# Designing a minibinder against an actinomycete CAP domain

The target is a CAP domain-containing protein from Actinomycetes, possibly a single domain of a longer chain. The binder is an 84-residue minibinder.

Target sequence: MSAAESELVDALNERRRAMGLVEVRLRSDETQQAGTCAQKNLVNKTLSHCGHEVLFKGRSGSTPAQIMTVWFNSPLHRQALTYANSRNAGPAIAIDDDGTLVAALAIDY

Starting binder sequence: MTEAEEKAYAKLDKILRDPKLTNDQKADKIIDVLEGLSKEEKIKVLSEVIFFISPKLDNEEQRKKALKILNSKDPKEALKKAMN

Predicted structure:
């Protein structure tokens, strides 16, 4: 778990707390889903969903805070991250040598 | 955000996360949700669907793709292609 990946979940939980929602915990199922999906999309130069997760593609300079802001400014991404019954999540950030970044955050619902 | 847009996003959320629907079925239902929205609202809402299913940073490309789908002869078929 990289520092950036931990920061992504912290940023989500900050917003969930501000909305009165229960914080999500890191869980291996979601972390593996996010990791596989981010890596697959990075390697294949695609941006396709693998399951129930939110995705981001950008440049390597994109920060976890910027990524979370992009997701929360999008009504559909925000809704996927703000289900009241969510308890578990898993982050992933993958970066290639070309400076392409793919981030994924898998979350139960 | 208009009230009509808010209601549309709530319906779209349920469609997009429904594991029993195929992508073709989702596309049909998504286009149906757009019914009753103004032209400006349709473009904005469909742009957000495109961002969700194929996230890109470029808002202008999302908007152009939404317009292409809405202006096509068969928007349901156009969206099905975009989702597959």
């Amino acid at each position: 778990m990289s520092a950036a990946e931990s920061e992504l979940v912290d940023a989500l939980n900050e917003r969930r707390r501000a909305m009165g929602l229960v914080e999500v915990r890191l869980r291996s199922d979601e972390t593996q889903q996010a990791g596989t999906c981010a890596q697959k999309n990075l390697v294949n130069k695609t941006l396709s969903h693998c399951g129930h997760e939110v995705l981001f593609k950008g440049r390597s300079g994109s920060t976890p805070a910027q990524i979370m802001t992009v997701w929360f400014n999008s009504p559909l991404h925000r809704q996927a991250l703000t289900y009241a019954n969510s308890r578990n999540a898993g982050p992933a950030i993958a970066i290639d040598d070309d400076g392409t970044l793919v981030a994924a955050l898998a979350i139960d619902y | 955000m208009t009230e009509a847009e808010e209601k549309a996003y709530a319906k779209l959320d349920k469609i997009l996360r429904d594991p029993k629907l195929t992508n073709d079925q989702k596309a049909d239902k998504i286009i149906d949700v757009l019914e009753g929205l103004s032209k400006e609202e349709k473009i904005k809402v469909l742009s957000e669907v495109i961002f969700f299913i194929s996230p890109k940073l470029d808002n202008e490309e999302q908007r152009k793709k939404a317009l292409k789908i809405l202006n096509s002869k068969d928007p349901k078929e156009a969206l099905k292609k975009a989702m597959n």

The site combines a largely helical stretch of the target, from V70 to Y83, with a strand from H52 to K57 and the loop residues L47, H49 and Y109. The binder meets it mainly with helix 1, helix 3 and the loop after helix 3.

All structures and outcomes here are model predictions, and experiments might show something different. Each design is made from the incumbent, the best design so far, and compared with it. Mutations always refer to the binder and carry forward only when a design becomes the incumbent.

## The end of helix 3 and the face of helix 1

The first design combines F52→Y and L57→E. Binder F52 rests against target L76 and H77 and hydrogen-bonds through its backbone to target H49, while L57 has no steady partner. Taken as a pair, the mutations are predicted to give tighter binding than the starting design, and this becomes the incumbent. Y52 keeps the old contacts and adds packing against target H49, and E57 reaches target G58. Either addition could explain the predicted gain.

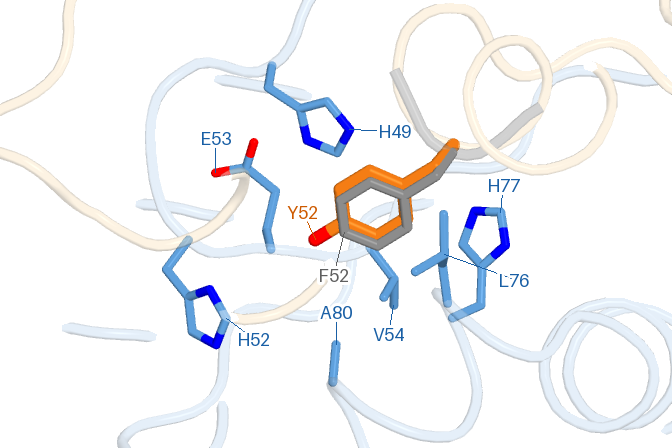
F52→Y near target H49, L76 and H77, with the old side chain gray, the new one orange and target residues blue. Dashes in these pictures mark polar contacts in a single prediction; the text counts only contacts that most of the models share.

D13→M replaces a helix 1 aspartate that lies against target Q79 and Y83 and hydrogen-bonds to the latter. Grafting it onto the incumbent loosens the predicted grip on the target. Methionine contacts target L76, Q79 and A80 but leaves Y83, and binder R17 loses its backbone hydrogen bond to target Y109. The new nonpolar contact apparently does not repay the lost polar links.

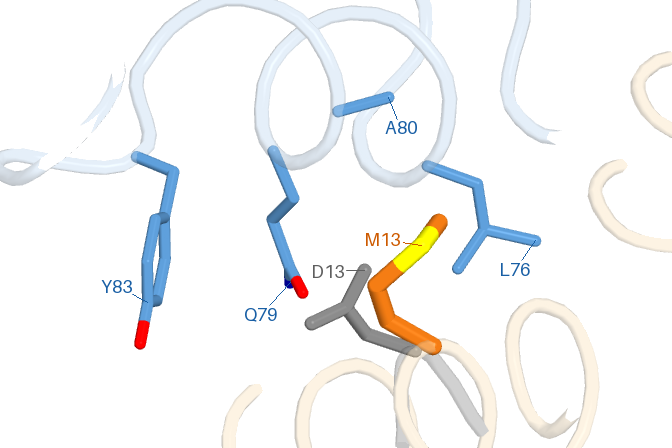
D13→M beside target L76, Q79, A80 and Y83.

Y52→H changes the ring that sits against target H49, L76 and H77. The thing to know about this mutation is that it is predicted to weaken the interaction greatly. The binder can no longer be placed reliably, so its new contacts are unknown. A smaller, more polar ring probably covers this partly hydrophobic patch less well than tyrosine or phenylalanine.

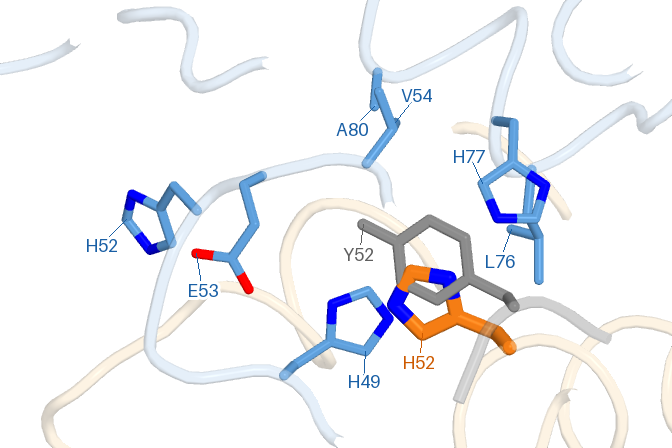
Binder Y52→H among target residues including H49, L76 and H77.

## Helix 1 and the loop after helix 3

Y9→D comes with E57→L. Binder Y9 covers target P75 and L76 and has a backbone hydrogen bond to target Q79, while E57 touches target G58. This variant is predicted to bind far less tightly than the incumbent. No trustworthy pose emerges. Putting a charge against proline and leucine is a plausible cause, though this design cannot separate the two mutations.

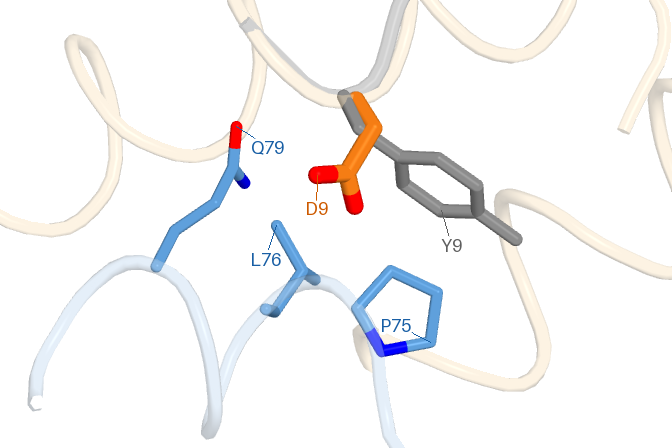
Y9→D, laid onto the earlier design's pose, with target P75, L76 and Q79.

Y9→V alters the same tyrosine, alongside P55→D at a loop proline that contacts target L47, L55 and F56. Adding both to the incumbent sharply loosens its modelled grip. V9 still touches target P75 and L76 but lacks the bond to Q79, and D55 meets target L47 and K57 while leaving L55 and F56. Reduced hydrophobic cover at either position could be responsible.

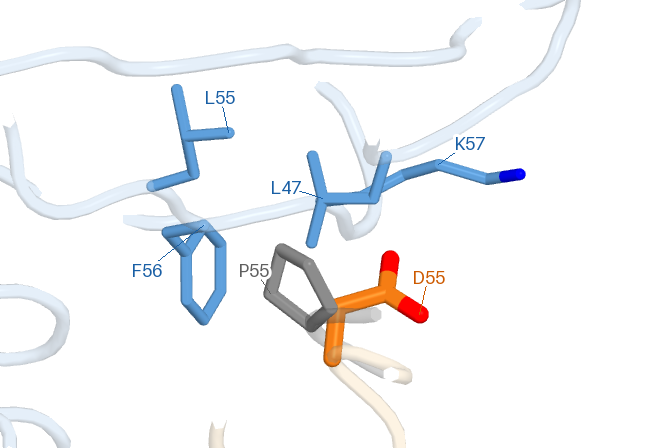
P55→D with target L47, L55, F56 and K57.

A10→E and P55→Y change an alanine that only grazes target Q79 and the proline over target L47, L55 and F56. The pair is predicted to leave the interaction about as it is. E10 remains marginal, and Y55 lies against target L47, F56 and K57. Proline therefore seems replaceable by another ring, unless the two mutations offset each other. The incumbent stays.

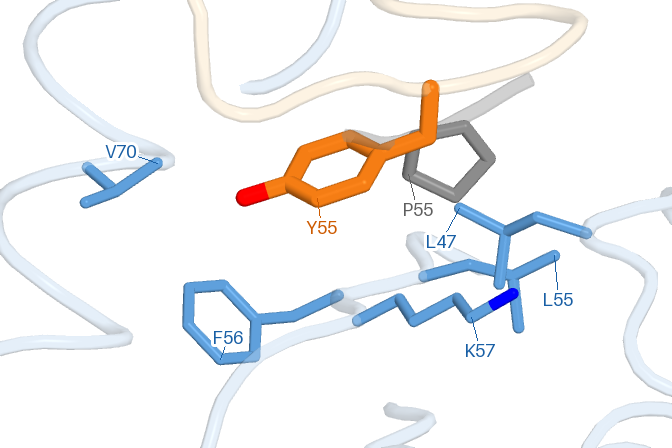
P55→Y near target L47, L55, F56 and K57.

Y9→E and R17→S act at opposite ends of the helix 1 contact face. Y9 covers target P75 and L76, while R17 lies along target H52, Y83 and Y109, hydrogen-bonding to both tyrosines. The double variant is expected to bind much less tightly than the incumbent. Its placement is too uncertain to read contacts from. Losing either the aromatic cover or the arginine's reach could account for this.

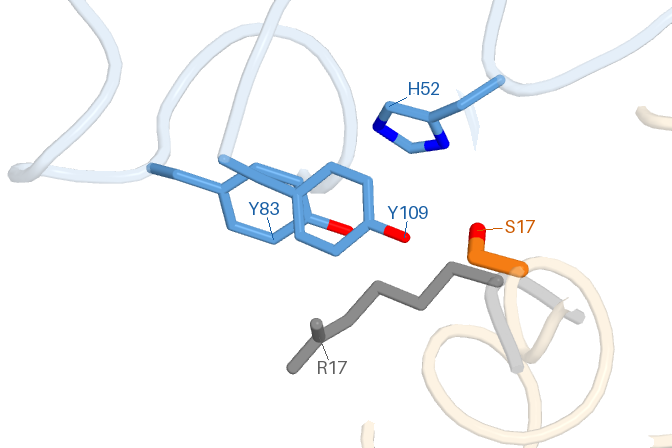
R17→S, laid onto the earlier design's pose, with target H52, Y83 and Y109.

## Around target L47 and S74

S54→E replaces a loop serine that just brushes target L47. Grafted onto the incumbent, it leaves the predicted grip essentially unchanged and is not kept. E54 finds no lasting partner, although binder P55 gains a backbone-to-backbone hydrogen bond with target K57. The glutamate probably faces solvent, and the added bond brings no evident net benefit.

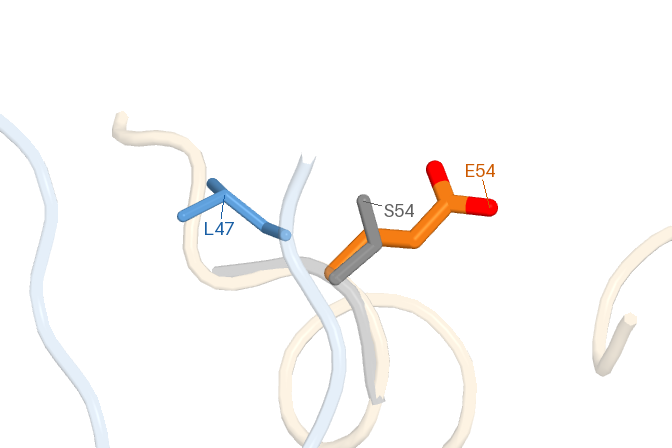
S54→E beside target L47.

I53→L comes with S54→I. Binder I53 skims target L47, S48 and H49, and S54 skims the same leucine. Together these mutations strengthen the computed interaction, and the design becomes the incumbent. L53 stays peripheral, I54 settles against target L47, and the backbone bond between binder P55 and target K57 appears again. Since that bond also forms with E54, hydrophobic contact from I54 is the more attractive explanation, but L53 may contribute.

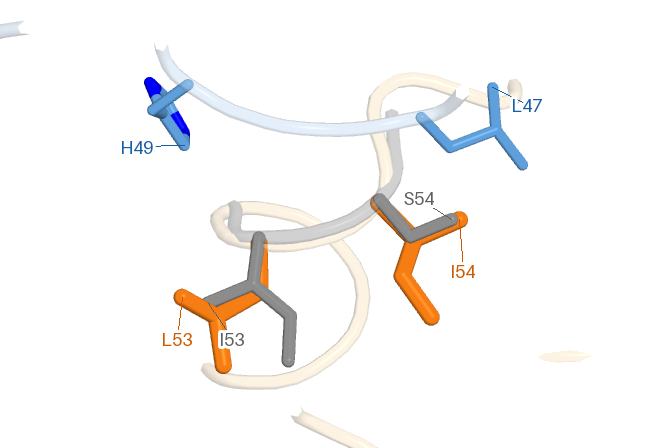
I53→L and S54→I with target L47 and H49.

E48→D shortens a helix 3 side chain that hydrogen-bonds to target S74 and leans on target P75. With this change alone, the variant is expected to bind more tightly than the incumbent, which it replaces. D48 keeps the bond, nestles against target S74 and L76, and adds a hydrogen bond to the L76 backbone. Binder D13 and R17 also regain hydrogen bonds to target Y83. The shorter acid probably suits the start of the target helix, where backbone NH groups lack helical partners.

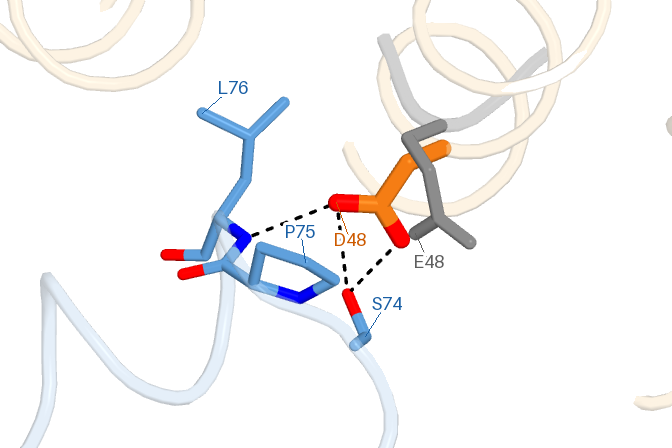
E48→D with target S74, P75 and L76.

## Helix 1 along target P75 to Y83

R17→F replaces an arginine that now touches target Y83 and Y109 and hydrogen-bonds to Y83. Grafting it onto the incumbent greatly loosens the predicted grip. F17 contacts target H52 and A80 instead. Binder D13 loses target Q79, and the binder's loop loses both the P55 bond to target K57 and the E57 contact with target F56. A rigid ring with no hydrogen-bond donor may shift how the whole binder sits.

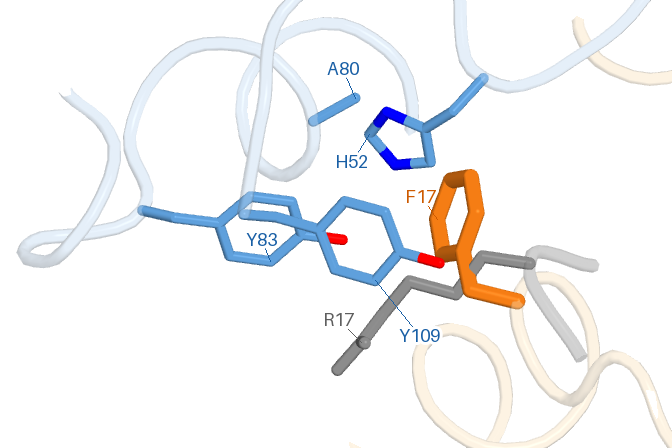
R17→F with target H52, A80, Y83 and Y109.

L16→R is paired with L53→I. Binder L16 rests on target L76, while L53 lightly touches target L47 and H49. The combination is predicted to weaken the interaction. R16 touches target A80 and hydrogen-bonds to target Y83 and the L76 backbone, but binder R17 loses its own bond to that tyrosine. I53 remains peripheral. The new bonds may not offset burying a charge and losing leucine packing, though the reversion at 53 could also matter.

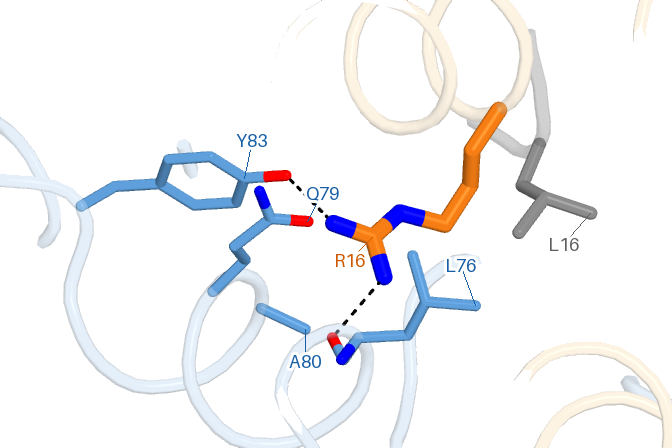
L16→R with target L76, Q79, A80 and Y83.

Y9→D now appears by itself, at the tyrosine that covers target P75 and L76 and bonds to Q79. Taken alone, it makes predicted binding far weaker than the incumbent's. No dependable bound arrangement is found. This mutation is thus sufficient for a large predicted loss, and the results with aspartate, glutamate and valine all fit a need for a large, uncharged ring here.

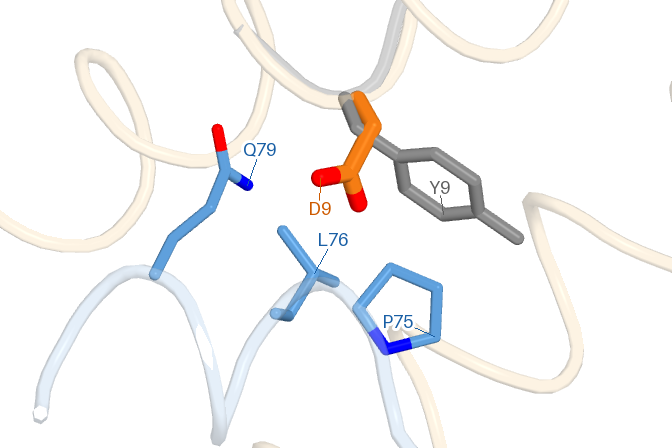
Y9→D, superimposed on the earlier design's pose, beside target P75, L76 and Q79.

## Helix 3 and its loop, around target H77 and K57

Y52→Q and L53→N put amides in place of the tyrosine against target H49, L76 and H77 and the leucine skirting target L47 and H49. Adding them to the incumbent loosens its modelled grip severely, and the pose becomes unreliable. The histidine result at binder position 52 makes loss of the tyrosine the likelier cause, but N53 is not tested separately.

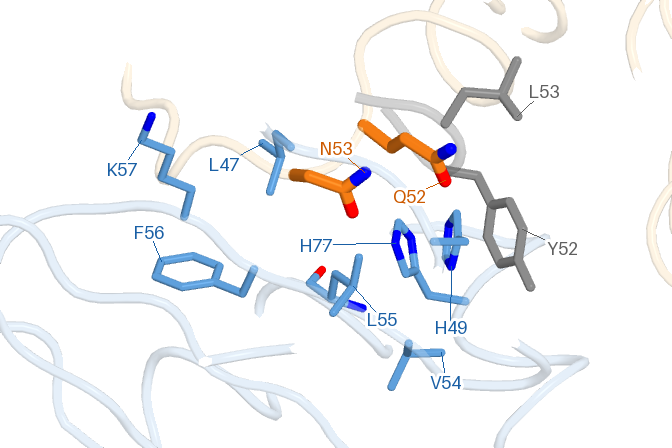
Y52→Q and L53→N, laid onto the earlier design's pose, near target L47, H49 and H77.

F51→Q changes the neighbouring ring, which lies against target V70, S74 and H77. The thing to know here is that the predicted interaction becomes much weaker. Q51 hardly reaches target V70 and H77, and binder D48 loses its hydrogen bonds to target S74 and L76. Binder E57 gains contact with target G58 and a bond to the backbone of target R59, without making up the difference. The phenylalanine probably both fills this patch and holds D48 in position.

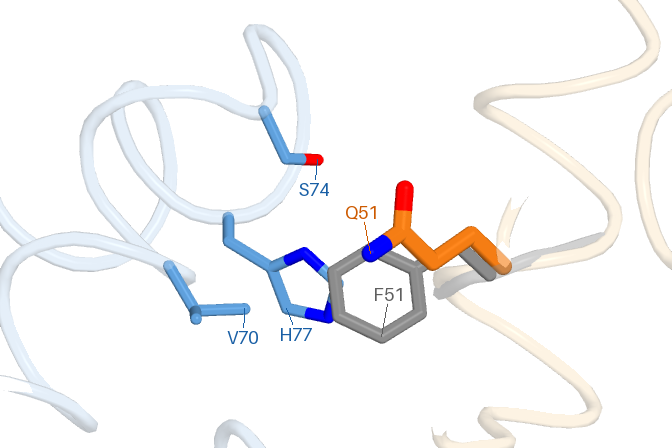
F51→Q with target V70, S74 and H77.

K56→R keeps the charge of a loop lysine in slight contact with target L47 and K57. On its own, it is predicted to give looser binding than the incumbent. R56 only grazes target K57. Binder P55 loses its backbone bond to that residue, and binder E57 trades target F56 for G58. The bulkier arginine tip may disturb the loop's alignment with the target strand.

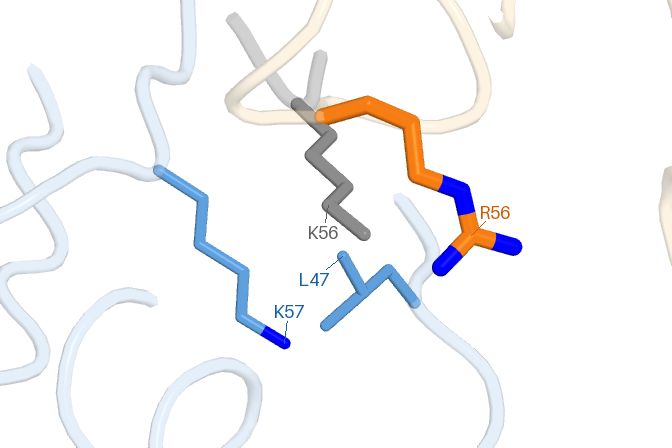
K56→R beside target L47 and K57.

## Binder contacts at target L76, Y83 and L55

L16→F enlarges the leucine resting on target L76. Grafting it onto the incumbent loosens the expected grip. F16 touches the same residue, so the contacts do not explain the loss. Leucine may simply fit the space better.

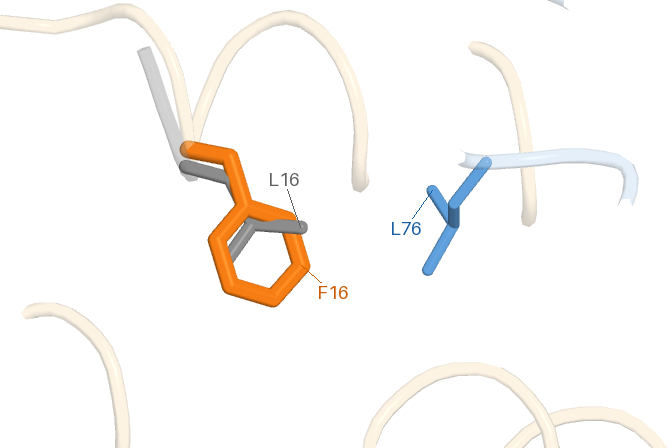
L16→F beside target L76.

A10→H and R17→G change the alanine at the edge of target Q79 and the arginine that engages target Y83 and Y109. The pair weakens the computed interaction. H10 meets target Y83, while G17 scarcely reaches target G51, H52 and Y109. Binder D13 moves from target Q79 to H52 and A80, binder Y9 loses its bond to target Q79, and binder E57 leaves target F56. Helix 1 seems to resettle, perhaps because glycine removes the arginine's support, although H10 may share responsibility.

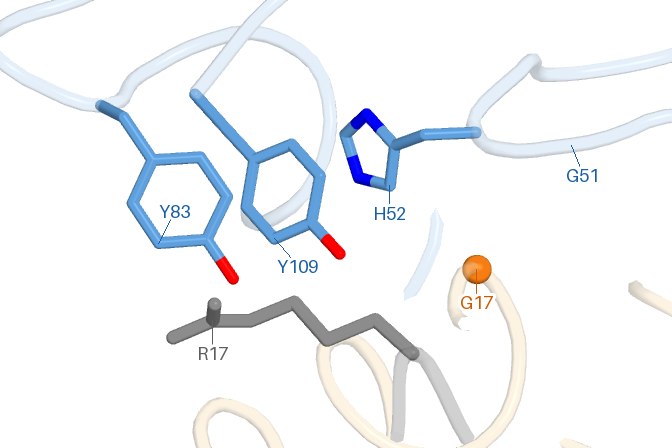
R17→G with target G51, H52, Y83 and Y109.

L16→F is combined with P55→N. Binder L16 touches target L76, and P55 lies on target L47 and L55 with its backbone bonded to target K57. This variant is predicted to bind less tightly than the incumbent. Both new residues keep the packing partners, but N55 hydrogen-bonds to target H77 in place of K57. Binder E57 also loses its backbone bond to target K57, and binder D13 its packing on target Y83. Because L16→F already costs predicted affinity alone, the asparagine's effect is unclear.

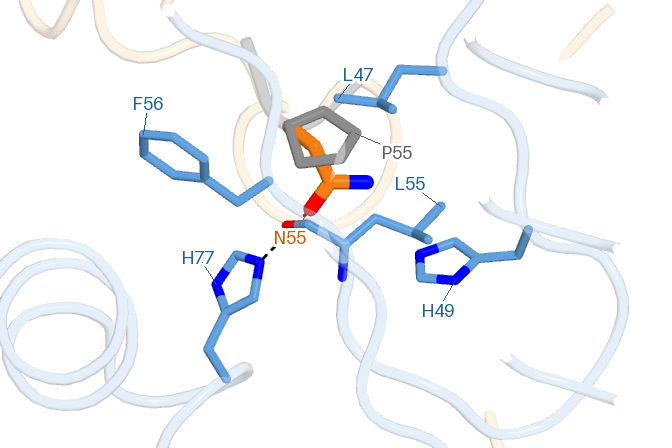
P55→N near target L47, L55 and H77.

## The whole interface

The best design overall is the one produced by E48→D, which also carries F52→Y, I53→L, S54→I and L57→E. It is predicted to bind far better than the starting design, and its interface is modelled with confidence.

Final binder sequence: MTEAEEKAYAKLDKILRDPKLTNDQKADKIIDVLEGLSKEEKIKVLSDVIFYLIPKEDNEEQRKKALKILNSKDPKEALKKAMN

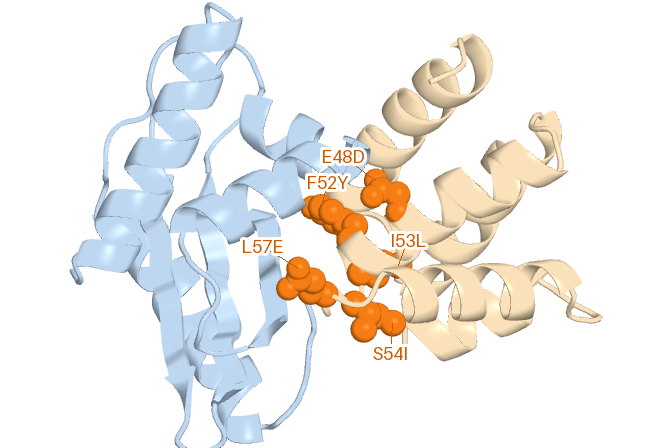
The final complex, with the target pale blue, the binder pale orange and side chains that differ from the start as orange spheres.

The predictions favor a hydrophobic centre around target P75, L76 and H77, made from large aromatic rings at binder positions 9, 51 and 52 and supported by leucine at 16 and the unvaried V49. Around it they favor well-placed polar groups: a short acid at 48 for target S74 and the L76 backbone, and aspartate at 13 with arginine at 17 for target Y83.

In the binder's loop, the favored arrangement puts nonpolar side chains near target L47 and pairs the backbones of P55 and E57 with target K57. The evidence for individual side chains is weaker here, because the retained mutations arrive in pairs and some replacements at 54 and 55 appear tolerated.

The predictions argue against smaller or more polar replacements for the three aromatics, against nonpolar replacements at 13 and 17, and against extra bulk at 16 or arginine at 56. A new hydrogen bond is no guarantee of better predicted binding, particularly when it displaces existing contacts.